# Mutational trials of a minibinder against a DUF3168 domain-containing protein

The target was a DUF3168 domain-containing protein from Lactobacillaceae.

Target sequence: MTSPMNMLLNSIRDSLKTGDIPVKSRLPDATVPEPFIVIGTHFDDDAPSGKNGYEVLTTDLQIDLFYSIDSRTALEETIYSVKAQIKHATPQITRVTSNTITDDSVGRDVYHVIFIVTAII

Starting binder sequence: SRRVRQYRNFLRFHYERYGGNPDLSLEEVDEILRRSKPAQQAKEQFGLTEEEFIEARQEFVRSLQ

This is the structural model for those sequences.
């Protein structure tokens, strides 16, 4: 039996696999070249009480895109397509936001796009 | 707050990407996160106040125990 969270993660992975960017379940080591996407971190909102029959549990999932520093234009096209793939992976997803930083933690500069995905589970 | 929880999750991810060093004291981890350029950029992108930034770092560091 597949948990609601695993079903959500599978839906997102399946949608992202229609693109060309490798999807990882954990951070790869520094030798793995960008681009790649990591899916592996989530937390629930303060869980509402289950005392009514219509209570909805929400979760936030962090999805991380690492991308070459070479072109901001190429990055923006990629953000647009990845955000769309995530948002349309399942109706349970209600919001996708993104924030872009420059990450130098592996000895080279890369773009790091932090997607926060809000979903009902 | 929700932004603080989301940022804490980013800090865990960033700590893992930085290679996490079990030999570091909790104070040393906090200082590294405080000074980290990616962590500072993310703070701005998430819109955290200085108080929220401190809170998020302290809560993350406590979670490492």
């Amino acid at each position: 039996m597949t948990s609601p969270m695993n079903m959500l993660l599978n839906s997102i992975r399946d949608s992202l696999k229609t693109g060309d960017i490798p999807v990882k379940s954990r951070l790869p080591d520094a030798t793995v070249p960008e681009p790649f996407i990591v899916i592996g971190t989530h937390f629930d909102d303060d869980a509402p009480s289950g005392k009514n029959g219509y209570e909805v549990l929400t979760t936030d999932l962090q999805i991380d895109l690492f991308y070459s520093i070479d072109s901001r234009t190429a990055l923006e096209e990629t953000i647009y397509s990845v955000k769309a793939q995530i948002k349309h992976a399942t109706p349970q997803i209600t919001r996708v936001t993104s924030n872009t930083i420059t990450d130098d933690s592996v000895g080279r500069d890369v773009y790091h796009v932090i997607f926060i995905v809000t979903a009902i589970i | 707050s929700r932004r603080v929880r989301q940022y804490r999750n980013f800090l865990r991810f960033h700590y893992e990407r930085y290679g996490g060093n079990p030999d570091l004291s909790l104070e040393e981890v906090d200082e590294i996160l405080r000074r980290s350029k990616p962590a500072q950029q993310a703070k701005e992108q998430f819109g955290l106040t200085e108080e929220e930034f401190i809170e998020a770092r302290q809560e993350f560091v406590r979670s490492l125990q």

All structures and binding outcomes described here were predicted by computation rather than measured.

## 1. F13L

F13, in binder helix 1, lay against target L27, V38, D64, F66 and H112. F13L was far superior to the starting design by the score and became the current lead. Leucine kept the contacts with target L27, D64 and F66, while binder R17 gained a salt bridge to target E34 and stopped packing against D103. The smaller hydrophobic side chain may have let the helix settle more comfortably on the target's strands.

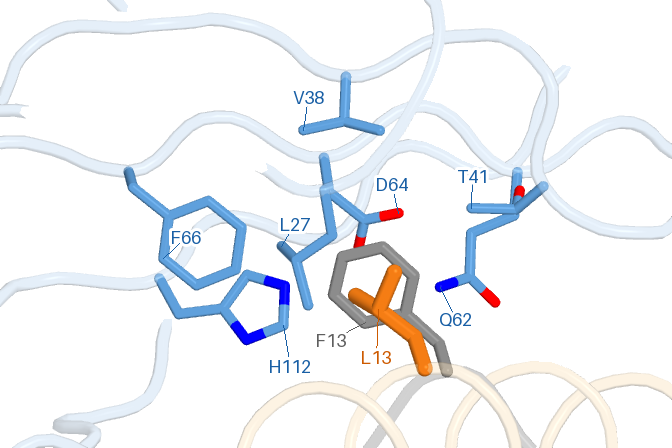
F13L, with the old side chain in gray, the new one in orange and target residues, including L27, D64 and F66, in blue. Each close-up shows one of several predicted models, with close polar atoms joined by dashes; the description keeps to bonds found in a majority of the models.

## 2. F10R

Binder F10, in helix 1, touched target I101, H112 and I114 and made a backbone hydrogen bond to Q62. By the score, F10R proved far inferior to the current lead. No reliable binding pose emerged, possibly because a charged group was costly to bury against two isoleucines.

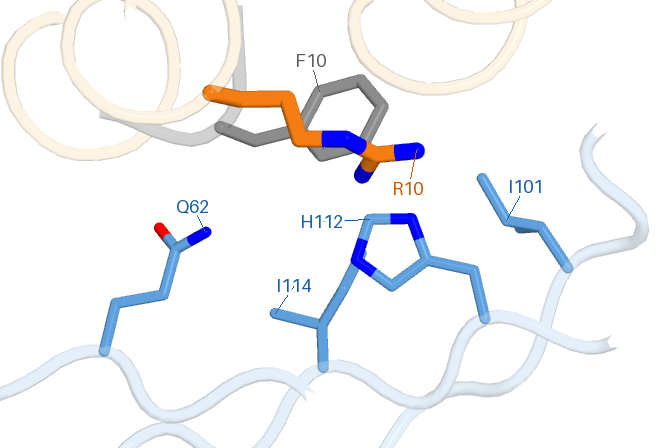
F10R beside target Q62, I101, H112 and I114.

## 3. Q45V

Q45V replaced a glutamine in binder helix 3 that rested on target N99. The score was essentially unchanged, and the mutation was not kept. Valine still touched N99, suggesting that glutamine's amide contributed little in this design.

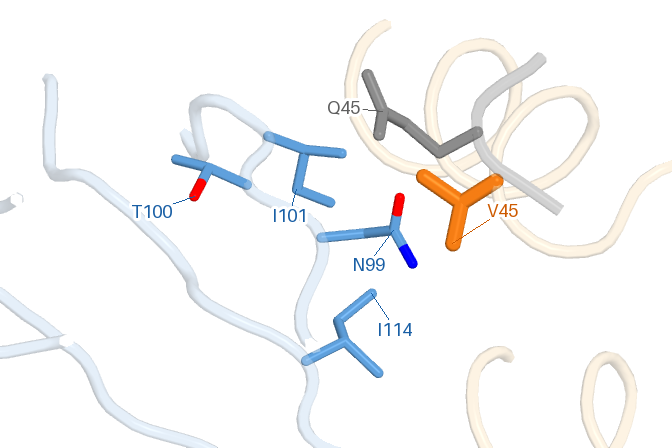
Q45V with target N99, T100, I101 and I114.

## 4. F10W+R12K

This pair changed binder F10, seated on target I101, H112 and I114, and R12, which only grazed target H42 from the same helix. The variant was markedly inferior by the score and could not be placed with confidence. Tryptophan may have been too bulky, although neither mutation was tested alone.

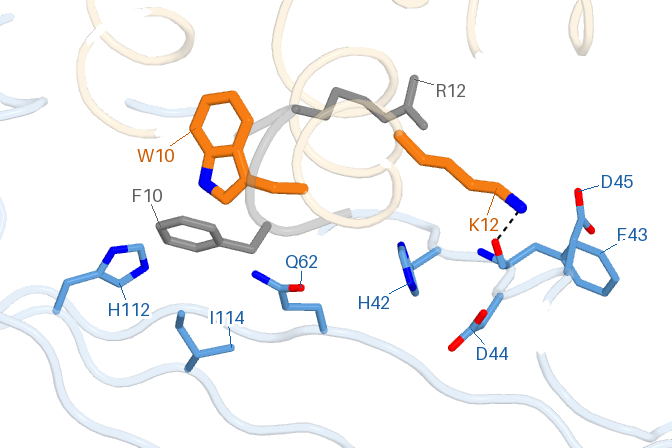
F10W+R12K near target H42, Q62, H112 and I114.

## 5. P38T

P38, in binder helix 3, lay against target D103. Threonine here gave a design far inferior by the score. Its pose was uncertain, so contacts offered no explanation; proline's rigid ring may have helped shape this part of the binder.

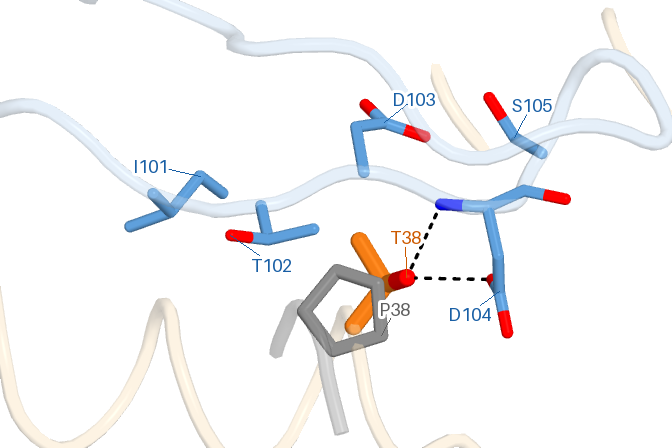
P38T alongside target residues I101 to S105.

## 6. R5W

In the current lead, R5 of helix 1 touched target D44. R5W scored as greatly inferior. Tryptophan met target H42, F43 and D60, and binder Q6 and N9 gained contacts, but F10 lost its backbone hydrogen bond to target Q62. Removing a positive charge near an acidic stretch, or shifting the helix, may have outweighed the added packing.

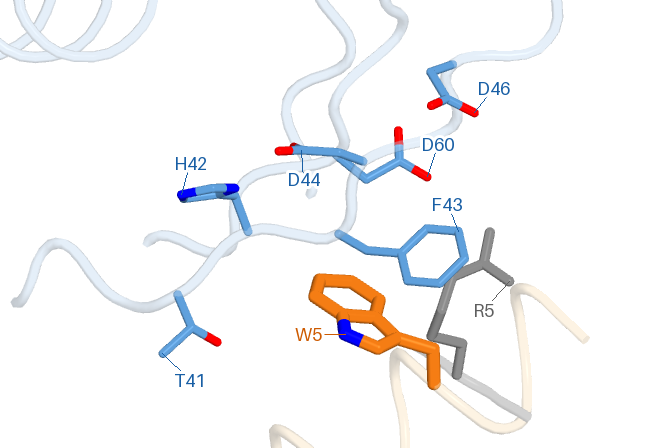
R5W among target H42, F43, D44 and D60.

## 7. R8M+A42L

Binder R8, in helix 1, had no stable target contact, whereas A42, in helix 3, touched target I101. R8M+A42L was superior by the score, and both mutations joined F13L in the current lead.

L42 reached target N99, I101 and I114. Binder Q45 gained hydrogen bonds to target N99 and the T100 backbone, and binder F46 exchanged target I114 for N99. Since M8 also lacked stable contacts, fuller hydrophobic packing by leucine seemed the likelier cause, but the two effects were not separated.

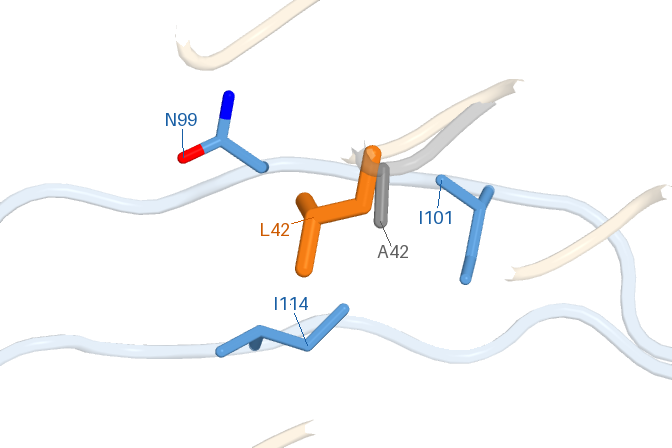
A42L facing target N99, I101 and I114.

## 8. Q6H

Q6, in binder helix 1, formed a hydrogen bond with target D60. The score ranked Q6H inferior to the current lead. Histidine packed against target D60 and I116 without that bond, and the link from the binder F10 backbone to target Q62 also disappeared. A flexible amide probably met the polar geometry better than a rigid ring.

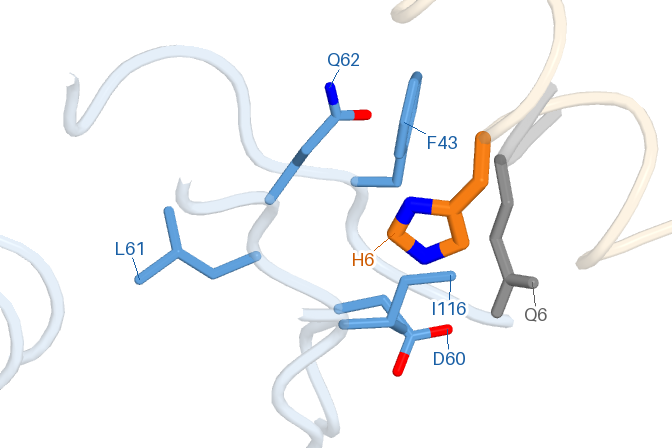
Q6H with target D60, Q62 and I116.

## 9. R5H+F10N

Binder R5 now rested on target F43, while F10 still covered target I101, H112 and I114. R5H+F10N was far inferior by the score. No dependable pose was found; losing the charge, the phenyl ring or both could have been responsible.

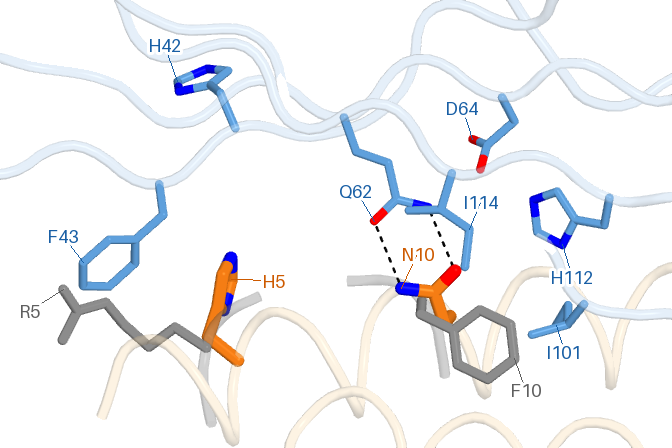
R5H+F10N near target F43, I101, H112 and I114.

## 10. Q6H+F10N

This trial replaced binder Q6, the hydrogen-bond partner of target D60, together with F10, which lay on target I101, H112 and I114. The result was inferior by a wide margin in the score.

H6 touched target I116 but no longer bonded to D60, and N10 bonded to Q62 but packed only against I114. Binder H14 gained hydrogen bonds to target D103 and H112, while binder L42 lost target N99 and I114. The new polar contacts apparently could not offset these losses.

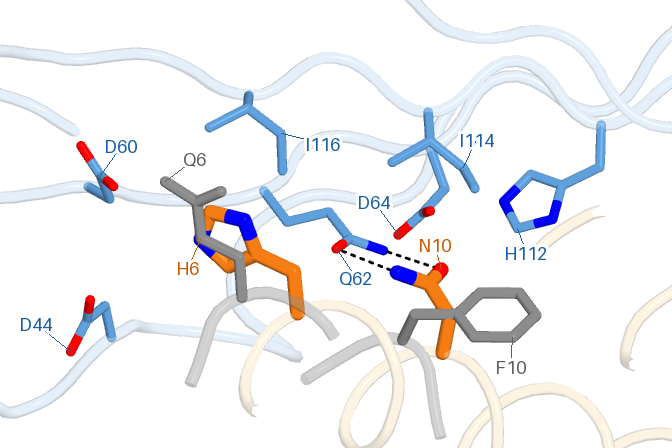
Q6H+F10N beside target D60, Q62, I114 and I116.

## 11. Q41N+Q45K

In binder helix 3, Q41 touched target I101 and hydrogen-bonded to the side chain and backbone of T102, while Q45 bonded to target N99 and the T100 backbone. Q41N+Q45K came out far inferior by the score, with no trustworthy pose. Either a shorter amide or a lysine, whose side chain cannot accept hydrogen bonds, might have disrupted this network.

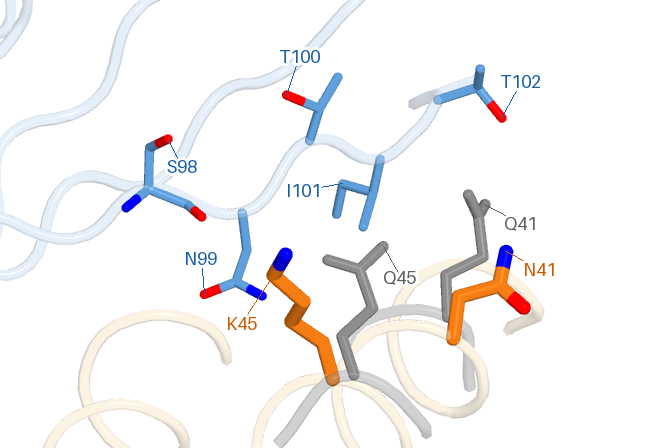
Q41N+Q45K laid onto the earlier design's pose, with target residues S98 to T102.

## 12. F10Y+L13F

These mutations added a hydroxyl to binder F10, over target I101, H112 and I114, and restored phenylalanine at L13, which touched target L27, D64 and F66. By the score, the pair was greatly inferior, and its placement remained unresolved. Reversing the favorable change of trial 1 probably contributed, so tyrosine's own effect was unclear.

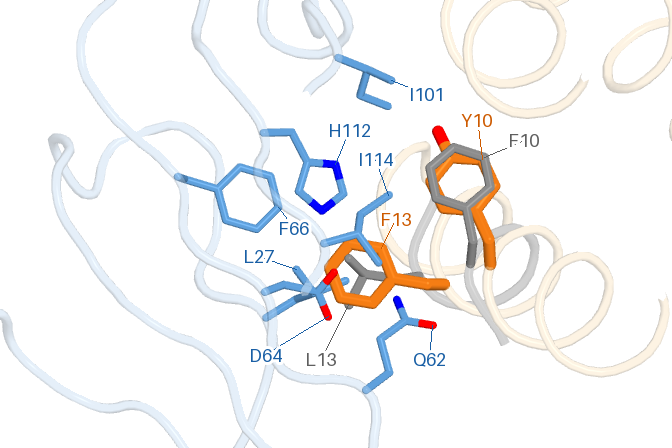
F10Y+L13F with target L27, F66, I101 and I114.

## 13. H14A+Q45V

Binder H14, in helix 1, made only marginal contact with target D103 and S105; Q45 bonded to target N99 and T100. H14A+Q45V was far inferior to the current lead by the score. The model gave no firm pose. Valine's inability to make glutamine's hydrogen bonds was a plausible cause, though H14A could also have mattered.

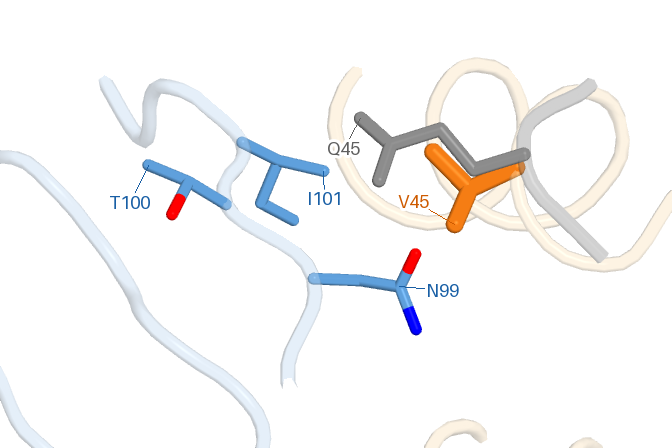
The Q45V site of the pair, with target N99, T100 and I101.

## 14. N9F+L42V

N9, in binder helix 1, lightly brushed target T41, H42, F43 and Q62, and binder L42 packed against target N99, I101 and I114. The score placed N9F+L42V as markedly inferior, and no convincing pose resulted. Crowding by phenylalanine and the shorter reach of valine were both possible explanations.

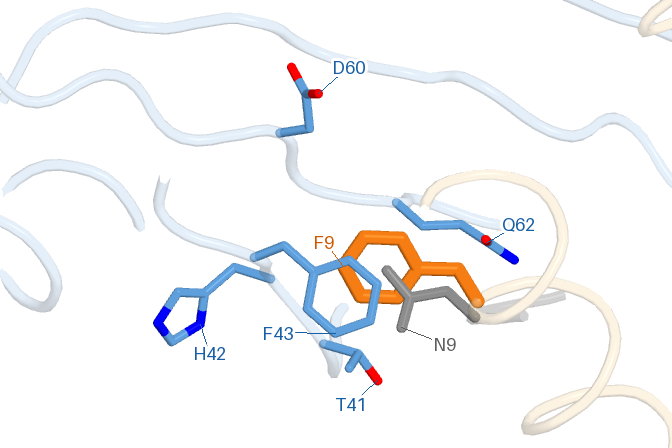
N9F near target T41, H42, F43 and Q62.

## 15. Q45V

Q45V alone removed the binder amide that bonded to target N99 and the T100 backbone. It was far inferior by the score. Valine still touched N99, but both hydrogen bonds vanished, as did the packing of binder L42 and F46 against N99. The same mutation had been neutral in trial 3, suggesting that Q45 became important once it formed those bonds after R8M+A42L.

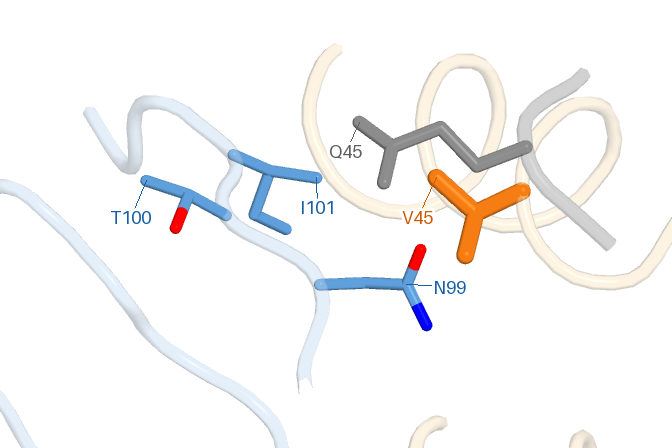
Q45V opposite target N99, T100 and I101.

## 16. F10N

F10N alone took away the binder ring that covered target I101, H112 and I114. The design was greatly inferior by the score. Asparagine bonded to target Q62 but made none of that packing; binder Q6 lost its bond to target D60, and L42 lost target N99 and I114. New contacts from binder H14 and K37 did not rescue it, consistent with F10 anchoring both helices.

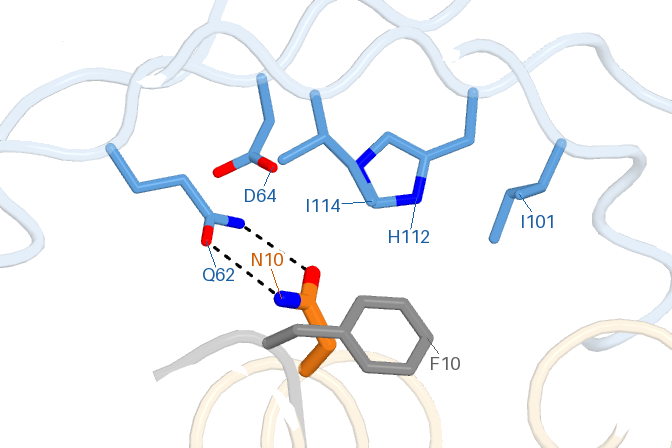
F10N with target Q62, I101, H112 and I114.

## 17. N9L

Binder N9 only skimmed target T41, H42, F43 and Q62. N9L proved superior by the score and was carried into the current lead. Leucine packed against target H42 and Q62, and binder Q6 added packing against target D60 and I116. A medium-sized hydrophobic side chain probably filled space that asparagine had left loose.

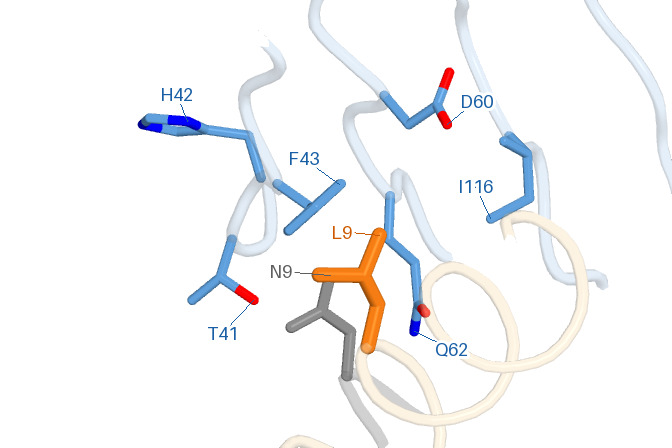
N9L among target H42, D60, Q62 and I116.

## Final design and target preferences

The best design, F13L+R8M+A42L+N9L, was far superior to the start by the score and had a confidently predicted interface.

Final binder sequence: SRRVRQYMLFLRLHYERYGGNPDLSLEEVDEILRRSKPAQQLKEQFGLTEEEFIEARQEFVRSLQ

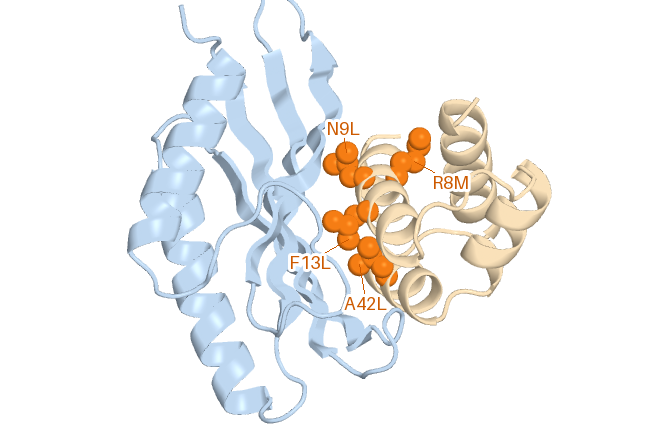
The final complex, with the target in pale blue, the binder in pale orange and side chains that differ from the start as orange spheres.

The predictions favored a hydrophobic core presented by binder helices 1 and 3 to the target's strands. It comprised phenylalanine at position 10, against target I101, H112 and I114, and leucines at 9, 13 and 42, although L42 was introduced only alongside M8.

Around this core, they favored binder glutamines at 6, 41 and 45, hydrogen-bonded respectively to target D60, to T102, and to N99 and T100; Q41 was changed only in a pair. Arginine at 5 and proline at 38 were preferred to the replacements tried. Binder R2 and R17 formed modelled salt bridges to target D60 and D103 but were never varied.

The predictions argued against polar or charged residues at binder position 10, larger rings at 5 or 13, and loss of the hydrogen-bonding amides. Added contacts did not improve predicted binding when they came at the expense of the core packing or these hydrogen bonds.